The starting design is a nanobody directed at a manganese transport regulator from Peptoniphilus.

Target sequence: MSPSKEDYIKNIFKDIEERGYSLNKDLSFYLKVSKPSVTEMIKKLSEEGLVYVENQKIYLTRDGEKIAKKLISIHRLWEQFLEKVLDFDEDEIHDQADLLEHATGDKLMESLNKHLDYPKICPHGQKVYINLED

Starting binder sequence: EVQLVESGGGLVQPGRSLTLSCAASGFTFSKYIMGWYRQAPGKQRELVAAINDDITEYADSVKGRFTISRDNAKNSIYLQMNSLRPEDTALYYCAASYGGDFRFKYWGQGTQVTVSS

In silico complex, binder last:
């Protein structure tokens, strides 16, 4: 199954955190898709107002950033739940959280967040953006 | 316990070759993105090469000269370094990243490569 729009947005955000922009080649590498496939998806995301491209560098719009922060927060909440509550092995936590993040609606996200007492930082020291002040 | 142990560094003349090895333990090797980074004195650490399953990426400065490979049966990655130049002199680190998180979390101690006449 090919990577979703959400997978692209999440990975673009991570690249932006690291160096301020994303590149087609890096998305191709991390998502295991061809460079033409990346180009096609970036065009779609741009038409939806979620990304933009300047001088071959890929950036998120404000709307794209909101989606990315929400997805990453859900991912990190599931990692904490899987590790602390369900005692999952580290190798399994990331794969499960990747699946769960795309299936987590707002009600489930809020219940999970409340159960974990609104953590600002996951056990690996990374931000849970929905619980941080702007 | 995750461990990454590099080997194969040394002193070598310009134009010669070296192969670096990194042996990994403490995780399901095939699920991890593996990479080689280097840090020269006074410079920031930089990516040299990375491998995600069979997909590879290289820094522009090493393309055509360096080759990353992995052997899942031995839980190891390798860096074949050909046509070495003095500017390749650096401490070379093996690094591993979680599957769904591309930020490299685990690092080896490093192996020194010195290219000098």

All structures and binding outcomes here come from prediction, not experiment. Numbering is sequential along each chain and follows no antibody scheme.

The binder sits on a largely helical surface. Its Ile33 in CDR1 and Ala50, Asn52, Ile55 and Glu57 in CDR2 surround target Phe29, while its Asp53 pairs with target Lys32. Binder Thr28, Lys31 and Tyr32 meet an acidic stretch containing target Asp91 and Asp95. CDR3 spans both regions, reaching target Lys14, Glu18, Tyr30, Glu90 and His94.

## Variant 1: positions 32 and 100

Predicted affinity decreases from the starting level after editing tyrosine 32 to phenylalanine and glycine 100 to alanine. Phenylalanine lacks the hydroxyl for binder Tyr32's hydrogen bond to target Asp91, and alanine may constrain the backbone where binder Gly100 bonds to target Lys14. The variant has no reliable pose, and the two effects cannot be separated.

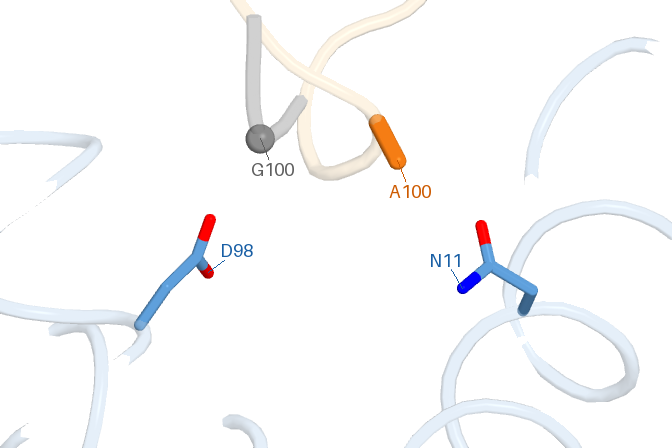
Glycine 100 to alanine, overlaid on the earlier pose near target Asn11 and Asp98, with the old residue gray, the new one orange and target residues blue. The close-ups each come from a single predicted structure, whose polar contacts are dashed; the description keeps to bonds found in a majority of the models.

## Variant 2: position 102

The phenylalanine 102 to valine variant is predicted to bind the target better. In CDR3, Phe102 rests against target Tyr30, whereas valine only grazes target Gln126. Lost packing does not explain a gain, though the smaller side chain may let the loop settle differently. This variant becomes the current lead.

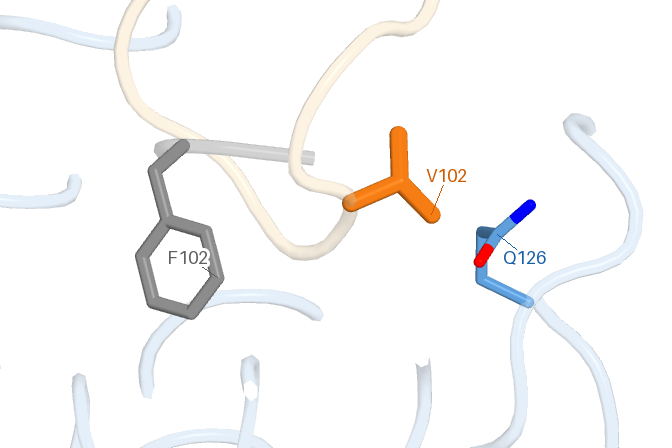
Phenylalanine 102 to valine near target Gln126, with the old binder overlaid on the new pose.

## Variant 3: position 98

As modelled, the tyrosine 98 to arginine variant probably binds as strongly as the current lead. Both CDR3 side chains lie against target His94, but arginine loses the hydrogen bond to target Asp95 and forms no salt bridge in exchange. That bond appears dispensable here, and the edit is not kept.

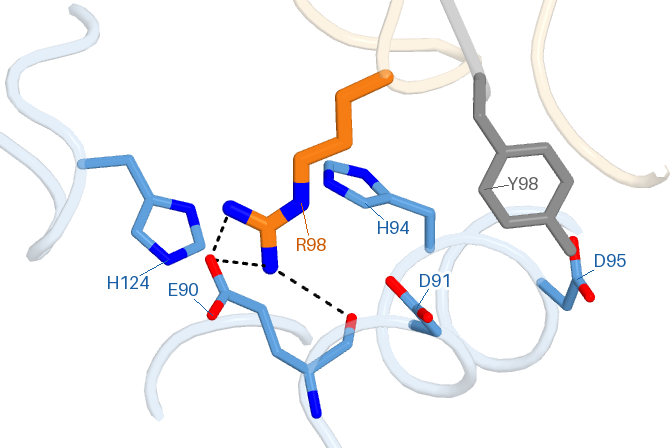
Tyrosine 98 to arginine among target Glu90, Asp91, His94, Asp95 and His124.

## Variant 4: positions 33 and 103

Binding after editing isoleucine 33 to tyrosine and arginine 103 to asparagine is predicted to be greatly reduced. Binder Ile33 contacts target Phe29 and Tyr30. In the current lead, binder Arg103 hydrogen-bonds to target Asn11, pairs with Asp15 and lies along Lys14, Glu18 and Tyr30. Tyrosine may crowd the first site and asparagine may fall short of the second, but no dependable pose shows either.

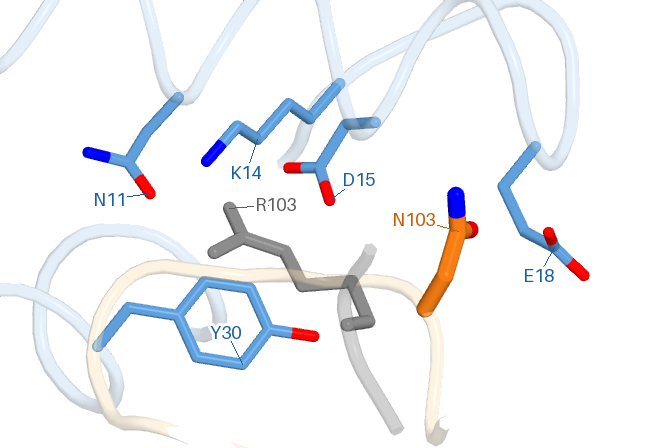
Arginine 103 to asparagine with target Asn11, Lys14, Asp15, Glu18 and Tyr30.

## Variant 5: position 103

Relative to the current lead, computed affinity decreases after editing arginine 103 to lysine. Lysine keeps the charge but merely brushes target Glu18, losing the bonds to target Asn11 and Asp15. Charge alone seems insufficient, and the site probably suits arginine's longer reach and flat, hydrogen-bonding guanidinium group.

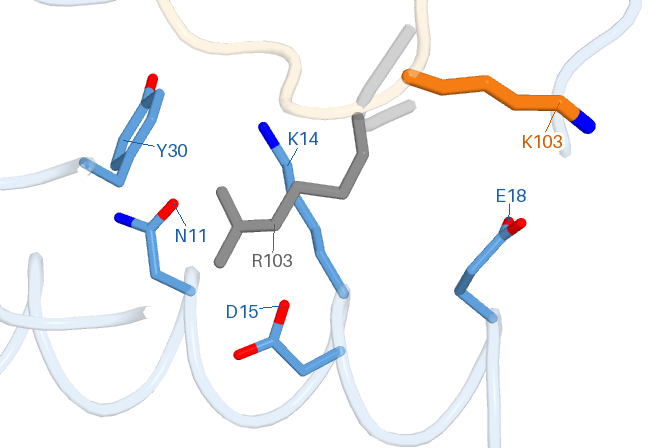
Arginine 103 to lysine with target Asn11, Lys14, Asp15, Glu18 and Tyr30.

## Variant 6: position 53

The aspartate 53 to tyrosine variant is expected to bind about as well as the current lead. A salt bridge from CDR2 to target Lys32 gives way to marginal contact, suggesting that this charge pair adds little, as is common where water competes. Aspartate is retained.

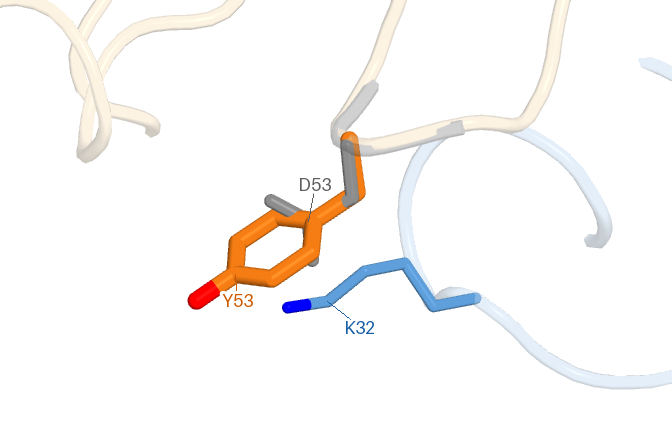
Aspartate 53 to tyrosine beside target Lys32.

## Variant 7: positions 57 and 101

With glutamate 57 to histidine and aspartate 101 to histidine, the binder is predicted to bind far less strongly. Binder Glu57 touches target Phe29 near the like-charged Asp26, and binder Asp101 lies near target Glu79. Removing these repulsions might be expected to help, so the old contacts do not explain the loss, and the variant cannot be placed with confidence.

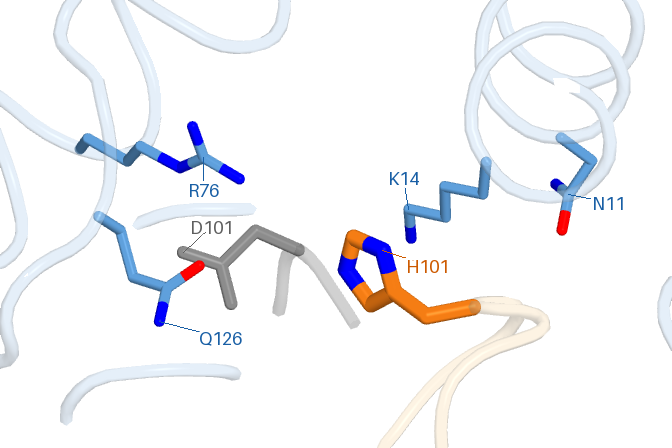
Aspartate 101 to histidine, overlaid on the earlier pose near target Asn11, Lys14, Arg76 and Gln126.

## Variant 8: positions 99 and 101

After editing glycine 99 to histidine and aspartate 101 to histidine, binding is tentatively predicted to be reduced. Binder Gly99 makes only glancing contacts, whereas His99 forms a backbone hydrogen bond to target Lys14. Binder His101 replaces repulsion from target Glu79 with a hydrogen bond and meets target Gln126. These apparently favorable contacts leave the decline unexplained, although losing glycine's flexibility could strain CDR3.

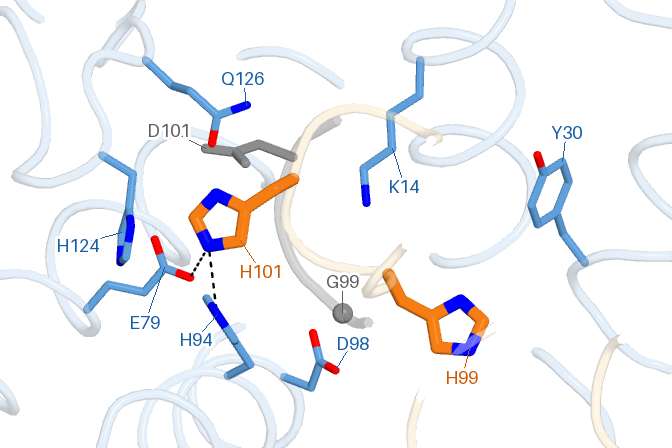
Glycine 99 to histidine and aspartate 101 to histidine near target Lys14, Glu79, His94, Asp98 and Gln126.

## Variant 9: position 103

Following the arginine 103 to tyrosine edit, modelled affinity falls far below that of the current lead. No trustworthy pose emerges. A neutral aromatic ring cannot reproduce the salt bridge to target Asp15 and may fit poorly along arginine's path to target Asn11.

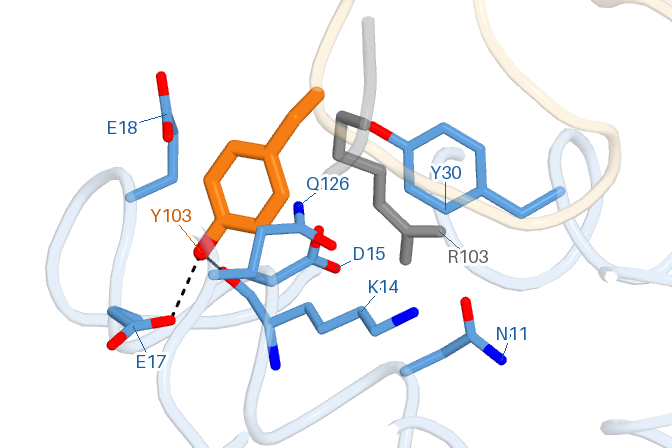
Arginine 103 to tyrosine with target Asn11, Lys14, Asp15, Glu18 and Tyr30.

## Variant 10: positions 27 and 55

The variant combining phenylalanine 27 to lysine and isoleucine 55 to valine is predicted to bind about as well as the current lead. Binder Phe27 scarcely reaches target Asp91, while lysine forms salt bridges to target Glu90 and Asp91. Valine preserves the packing against target Phe29 and Lys32. Either the new charge pairs add little or the edits offset each other, and neither is kept.

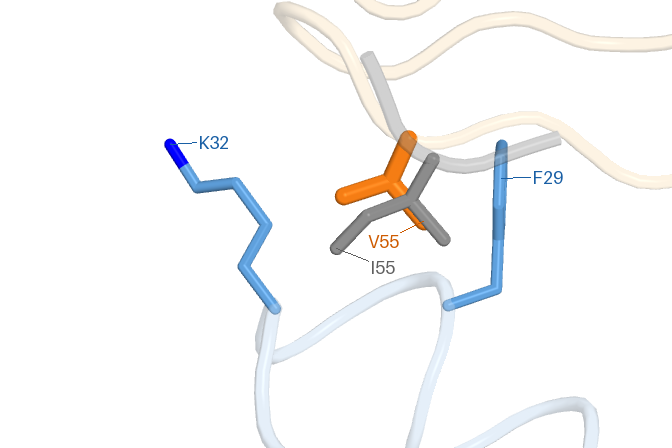
Isoleucine 55 to valine beside target Phe29 and Lys32.

## Variant 11: position 103

By prediction, the arginine 103 to asparagine variant binds much less strongly, and its pose is uncertain. Short, neutral asparagine is unlikely to replace arginine's bonds to target Asn11 and Asp15. This edit alone could therefore account for the large loss in variant 4, leaving the effect of binder Tyr33 unknown.

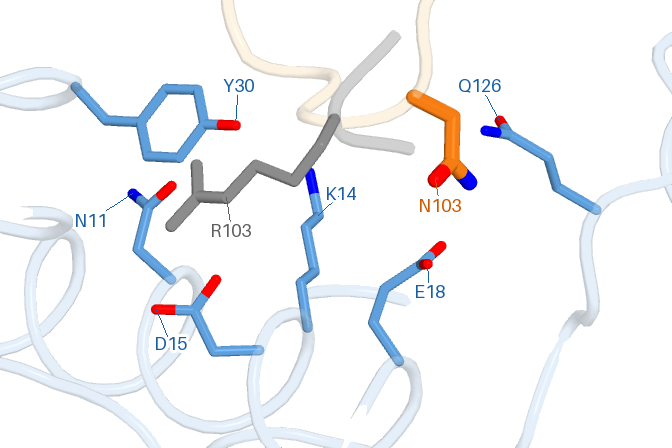
Arginine 103 to asparagine with target Asn11, Lys14, Asp15, Glu18, Tyr30 and Gln126.

## Variant 12: positions 57 and 106

Computed binding after editing glutamate 57 to alanine and tyrosine 106 to phenylalanine appears reduced. Alanine removes the like charge near target Asp26 and still touches target Phe29, while either ring at binder position 106 only skims target Glu90. Alanine may offer too little packing surface, but neither edit is isolated.

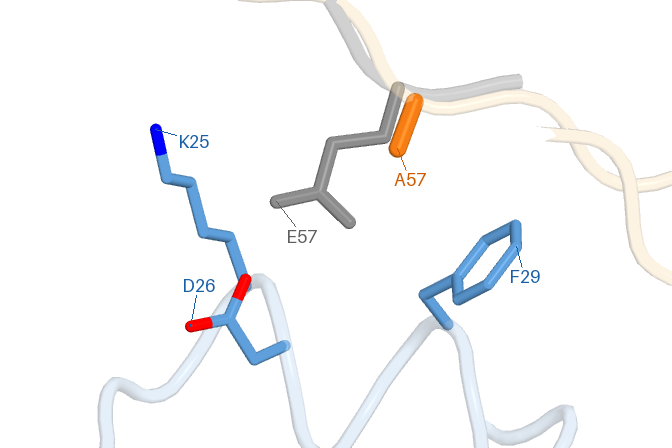
Glutamate 57 to alanine near target Lys25, Asp26 and Phe29.

## Variant 13: positions 55 and 57

Predicted affinity increases over the current lead after editing isoleucine 55 to leucine and glutamate 57 to leucine. Binder Leu55 keeps the contacts with target Phe29 and Lys32. Binder Leu57 removes the charge near target Asp26 and lies against target Lys25 as well as Phe29, plausibly a better match for this partly nonpolar surface.

Elsewhere, binder Tyr37 gains a hydrogen bond to target Glu18, and target Lys25 gains a backbone hydrogen bond with binder Tyr58 and a salt bridge with binder Asp60. Binder Asn52 loses its bond to the backbone of target Tyr30. The edits share the credit, and both enter the current lead.

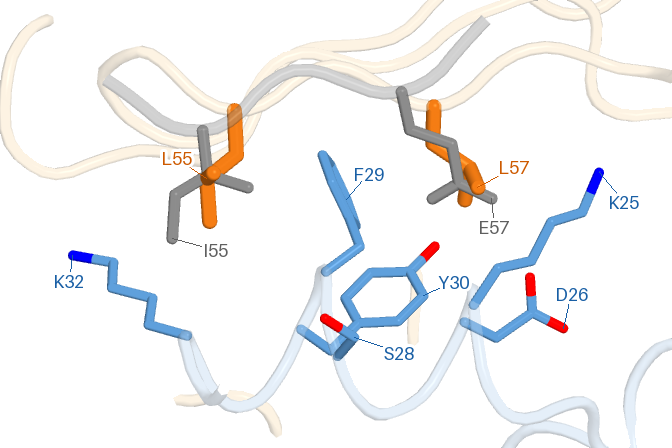
Isoleucine 55 to leucine and glutamate 57 to leucine near target Lys25, Asp26, Phe29 and Lys32.

## Variant 14: position 105

The lysine 105 to arginine variant is modelled as binding the target better. The salt bridge from this CDR3 position moves from target Glu90 to Glu79, and binder Phe104 gains packing against target Tyr30. Arginine's broader charged tip may reach the new partner in a way that seats the loop more snugly. The edit joins the current lead.

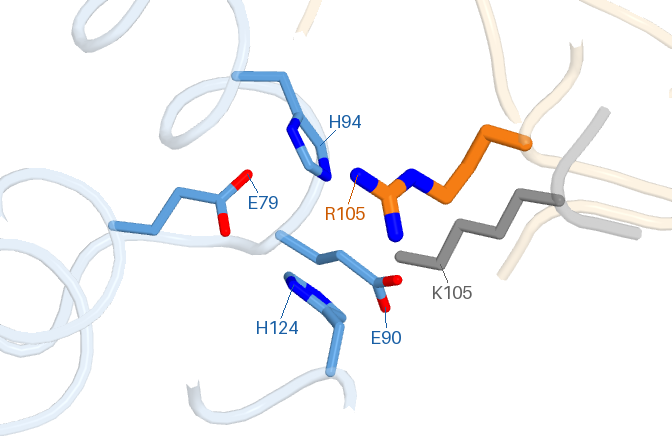
Lysine 105 to arginine among target Glu79, Glu90, His94 and His124.

## Variant 15: position 51

As computed, the isoleucine 51 to leucine variant probably binds as strongly as the current lead. Either CDR2 residue makes only faint contact with target Phe29. Binder Lys31 gains a salt bridge to target Asp95 while binder Tyr98 shifts from target Asp95 to His94, apparently an even exchange. Isoleucine stays.

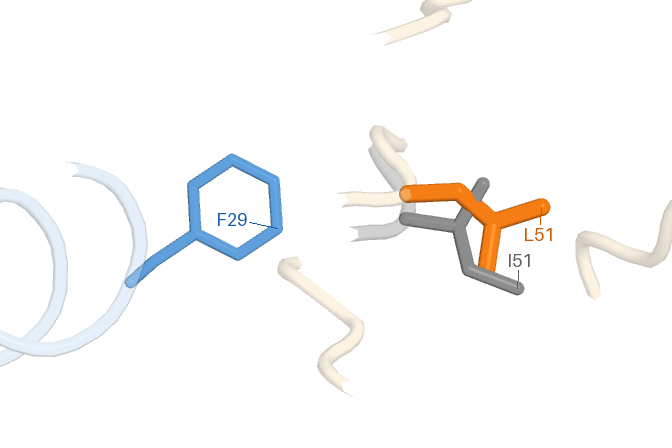
Isoleucine 51 to leucine near target Phe29.

## Variant 16: positions 98 and 99

After editing tyrosine 98 to lysine and glycine 99 to arginine, the tentative prediction is reduced binding. Lysine trades tyrosine's hydrogen bond and packing at target Asp95 for a salt bridge, and also contacts target His94 and the Asp91 backbone. Binder Arg99, like glycine, hardly reaches target Asp98. Packing is lost between binder Asp101 and target Ile72 and between binder Arg103 and target Glu18, suggesting that a disturbed CDR3 outweighs the new charge pair.

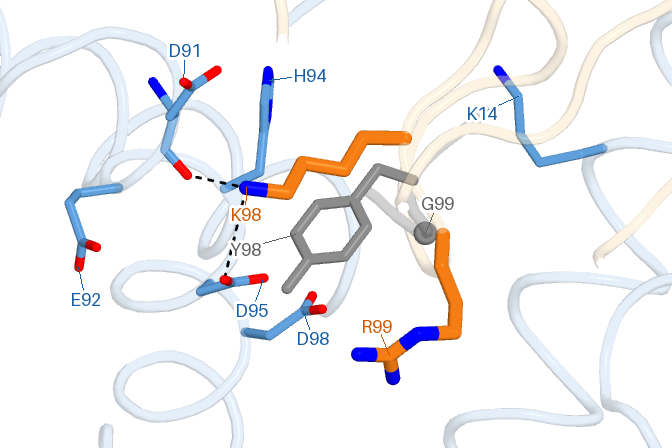
Tyrosine 98 to lysine and glycine 99 to arginine near target Lys14, Asp91, His94, Asp95 and Asp98.

## Variant 17: position 103

Expected affinity decreases against the current lead after editing arginine 103 to isoleucine. Isoleucine rests on target Gln126 and gives up the network around target Asn11 and Asp15. Binder Gly100 also loses its bond to target Lys14, and binder Asp101 its packing against target Ile72 and His75. New packing by binder Tyr98 and Val102 apparently cannot compensate.

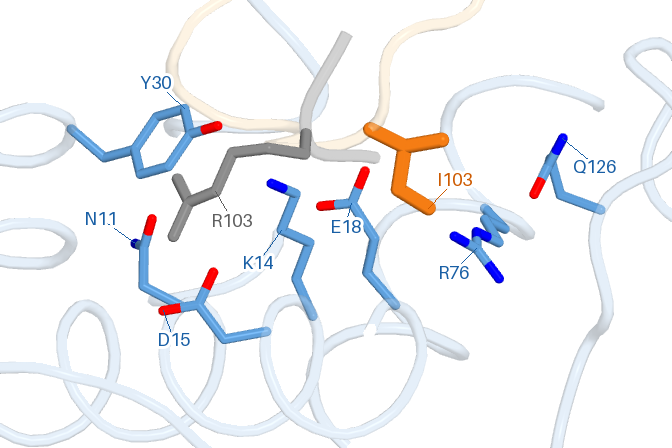
Arginine 103 to isoleucine with target Asn11, Lys14, Asp15, Glu18, Tyr30 and Gln126.

## Variant 18: position 58

The tyrosine 58 to phenylalanine variant is predicted to bind about as well as the current lead. This CDR2 residue bonds to target Lys25 through its backbone in both designs, which probably makes the hydroxyl unimportant. The edit is not carried forward.

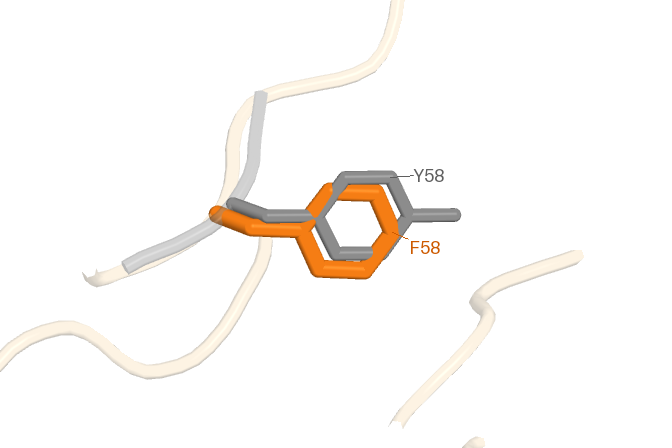
Tyrosine 58 to phenylalanine, with no target residue close enough to be drawn.

## The final design

The best design overall is variant 14, which is predicted to bind far better than the start. It carries isoleucine 55 to leucine, glutamate 57 to leucine, phenylalanine 102 to valine and lysine 105 to arginine, and its interface is modelled with confidence.

Final binder sequence: EVQLVESGGGLVQPGRSLTLSCAASGFTFSKYIMGWYRQAPGKQRELVAAINDDLTLYADSVKGRFTISRDNAKNSIYLQMNSLRPEDTALYYCAASYGGDVRFRYWGQGTQVTVSS

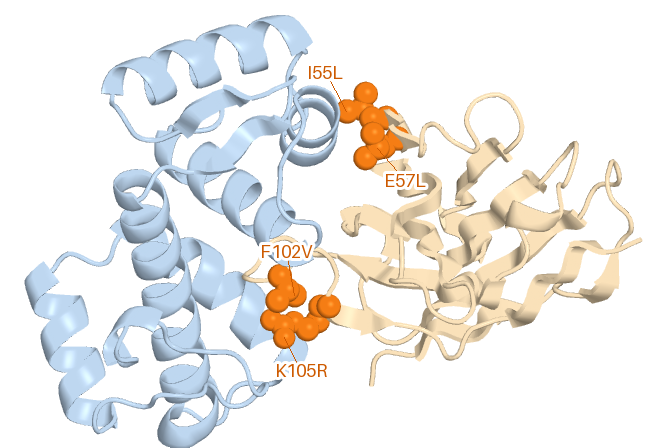
The whole final complex, with the target pale blue, the binder pale orange and side chains that differ from the start as orange spheres.

## What the target wants from a binder

The predictions most clearly favor arginine at binder position 103, where it bonds to target Asn11 and Asp15 and lies along Lys14, Glu18 and Tyr30. Nearby in CDR3, they prefer arginine to lysine at 105, paired with target Glu79, and valine to phenylalanine at 102. In the final model, binder Gly100 bonds through its backbone to target Lys14 and Asp98, and binder Asp101 pairs with target Arg76.

The other favored feature is nonpolar packing around target Phe29, supplied by binder Ile33, Ala50 and the jointly introduced Leu55 and Leu57. Polar contacts border it, including those from binder Tyr58 and Asp60 to target Lys25. The substitutions tried at binder positions 51, 53 and 58 change little, and extra salt bridges to target Glu90, Asp91 or Asp95 bring no net gain in the combinations tried.

The predictions argue for caution in replacing binder Gly99, Gly100 or Asp101, although each is changed only alongside another edit. Above all, they argue against replacing binder Arg103, where lysine and isoleucine weaken predicted binding and asparagine and tyrosine weaken it greatly.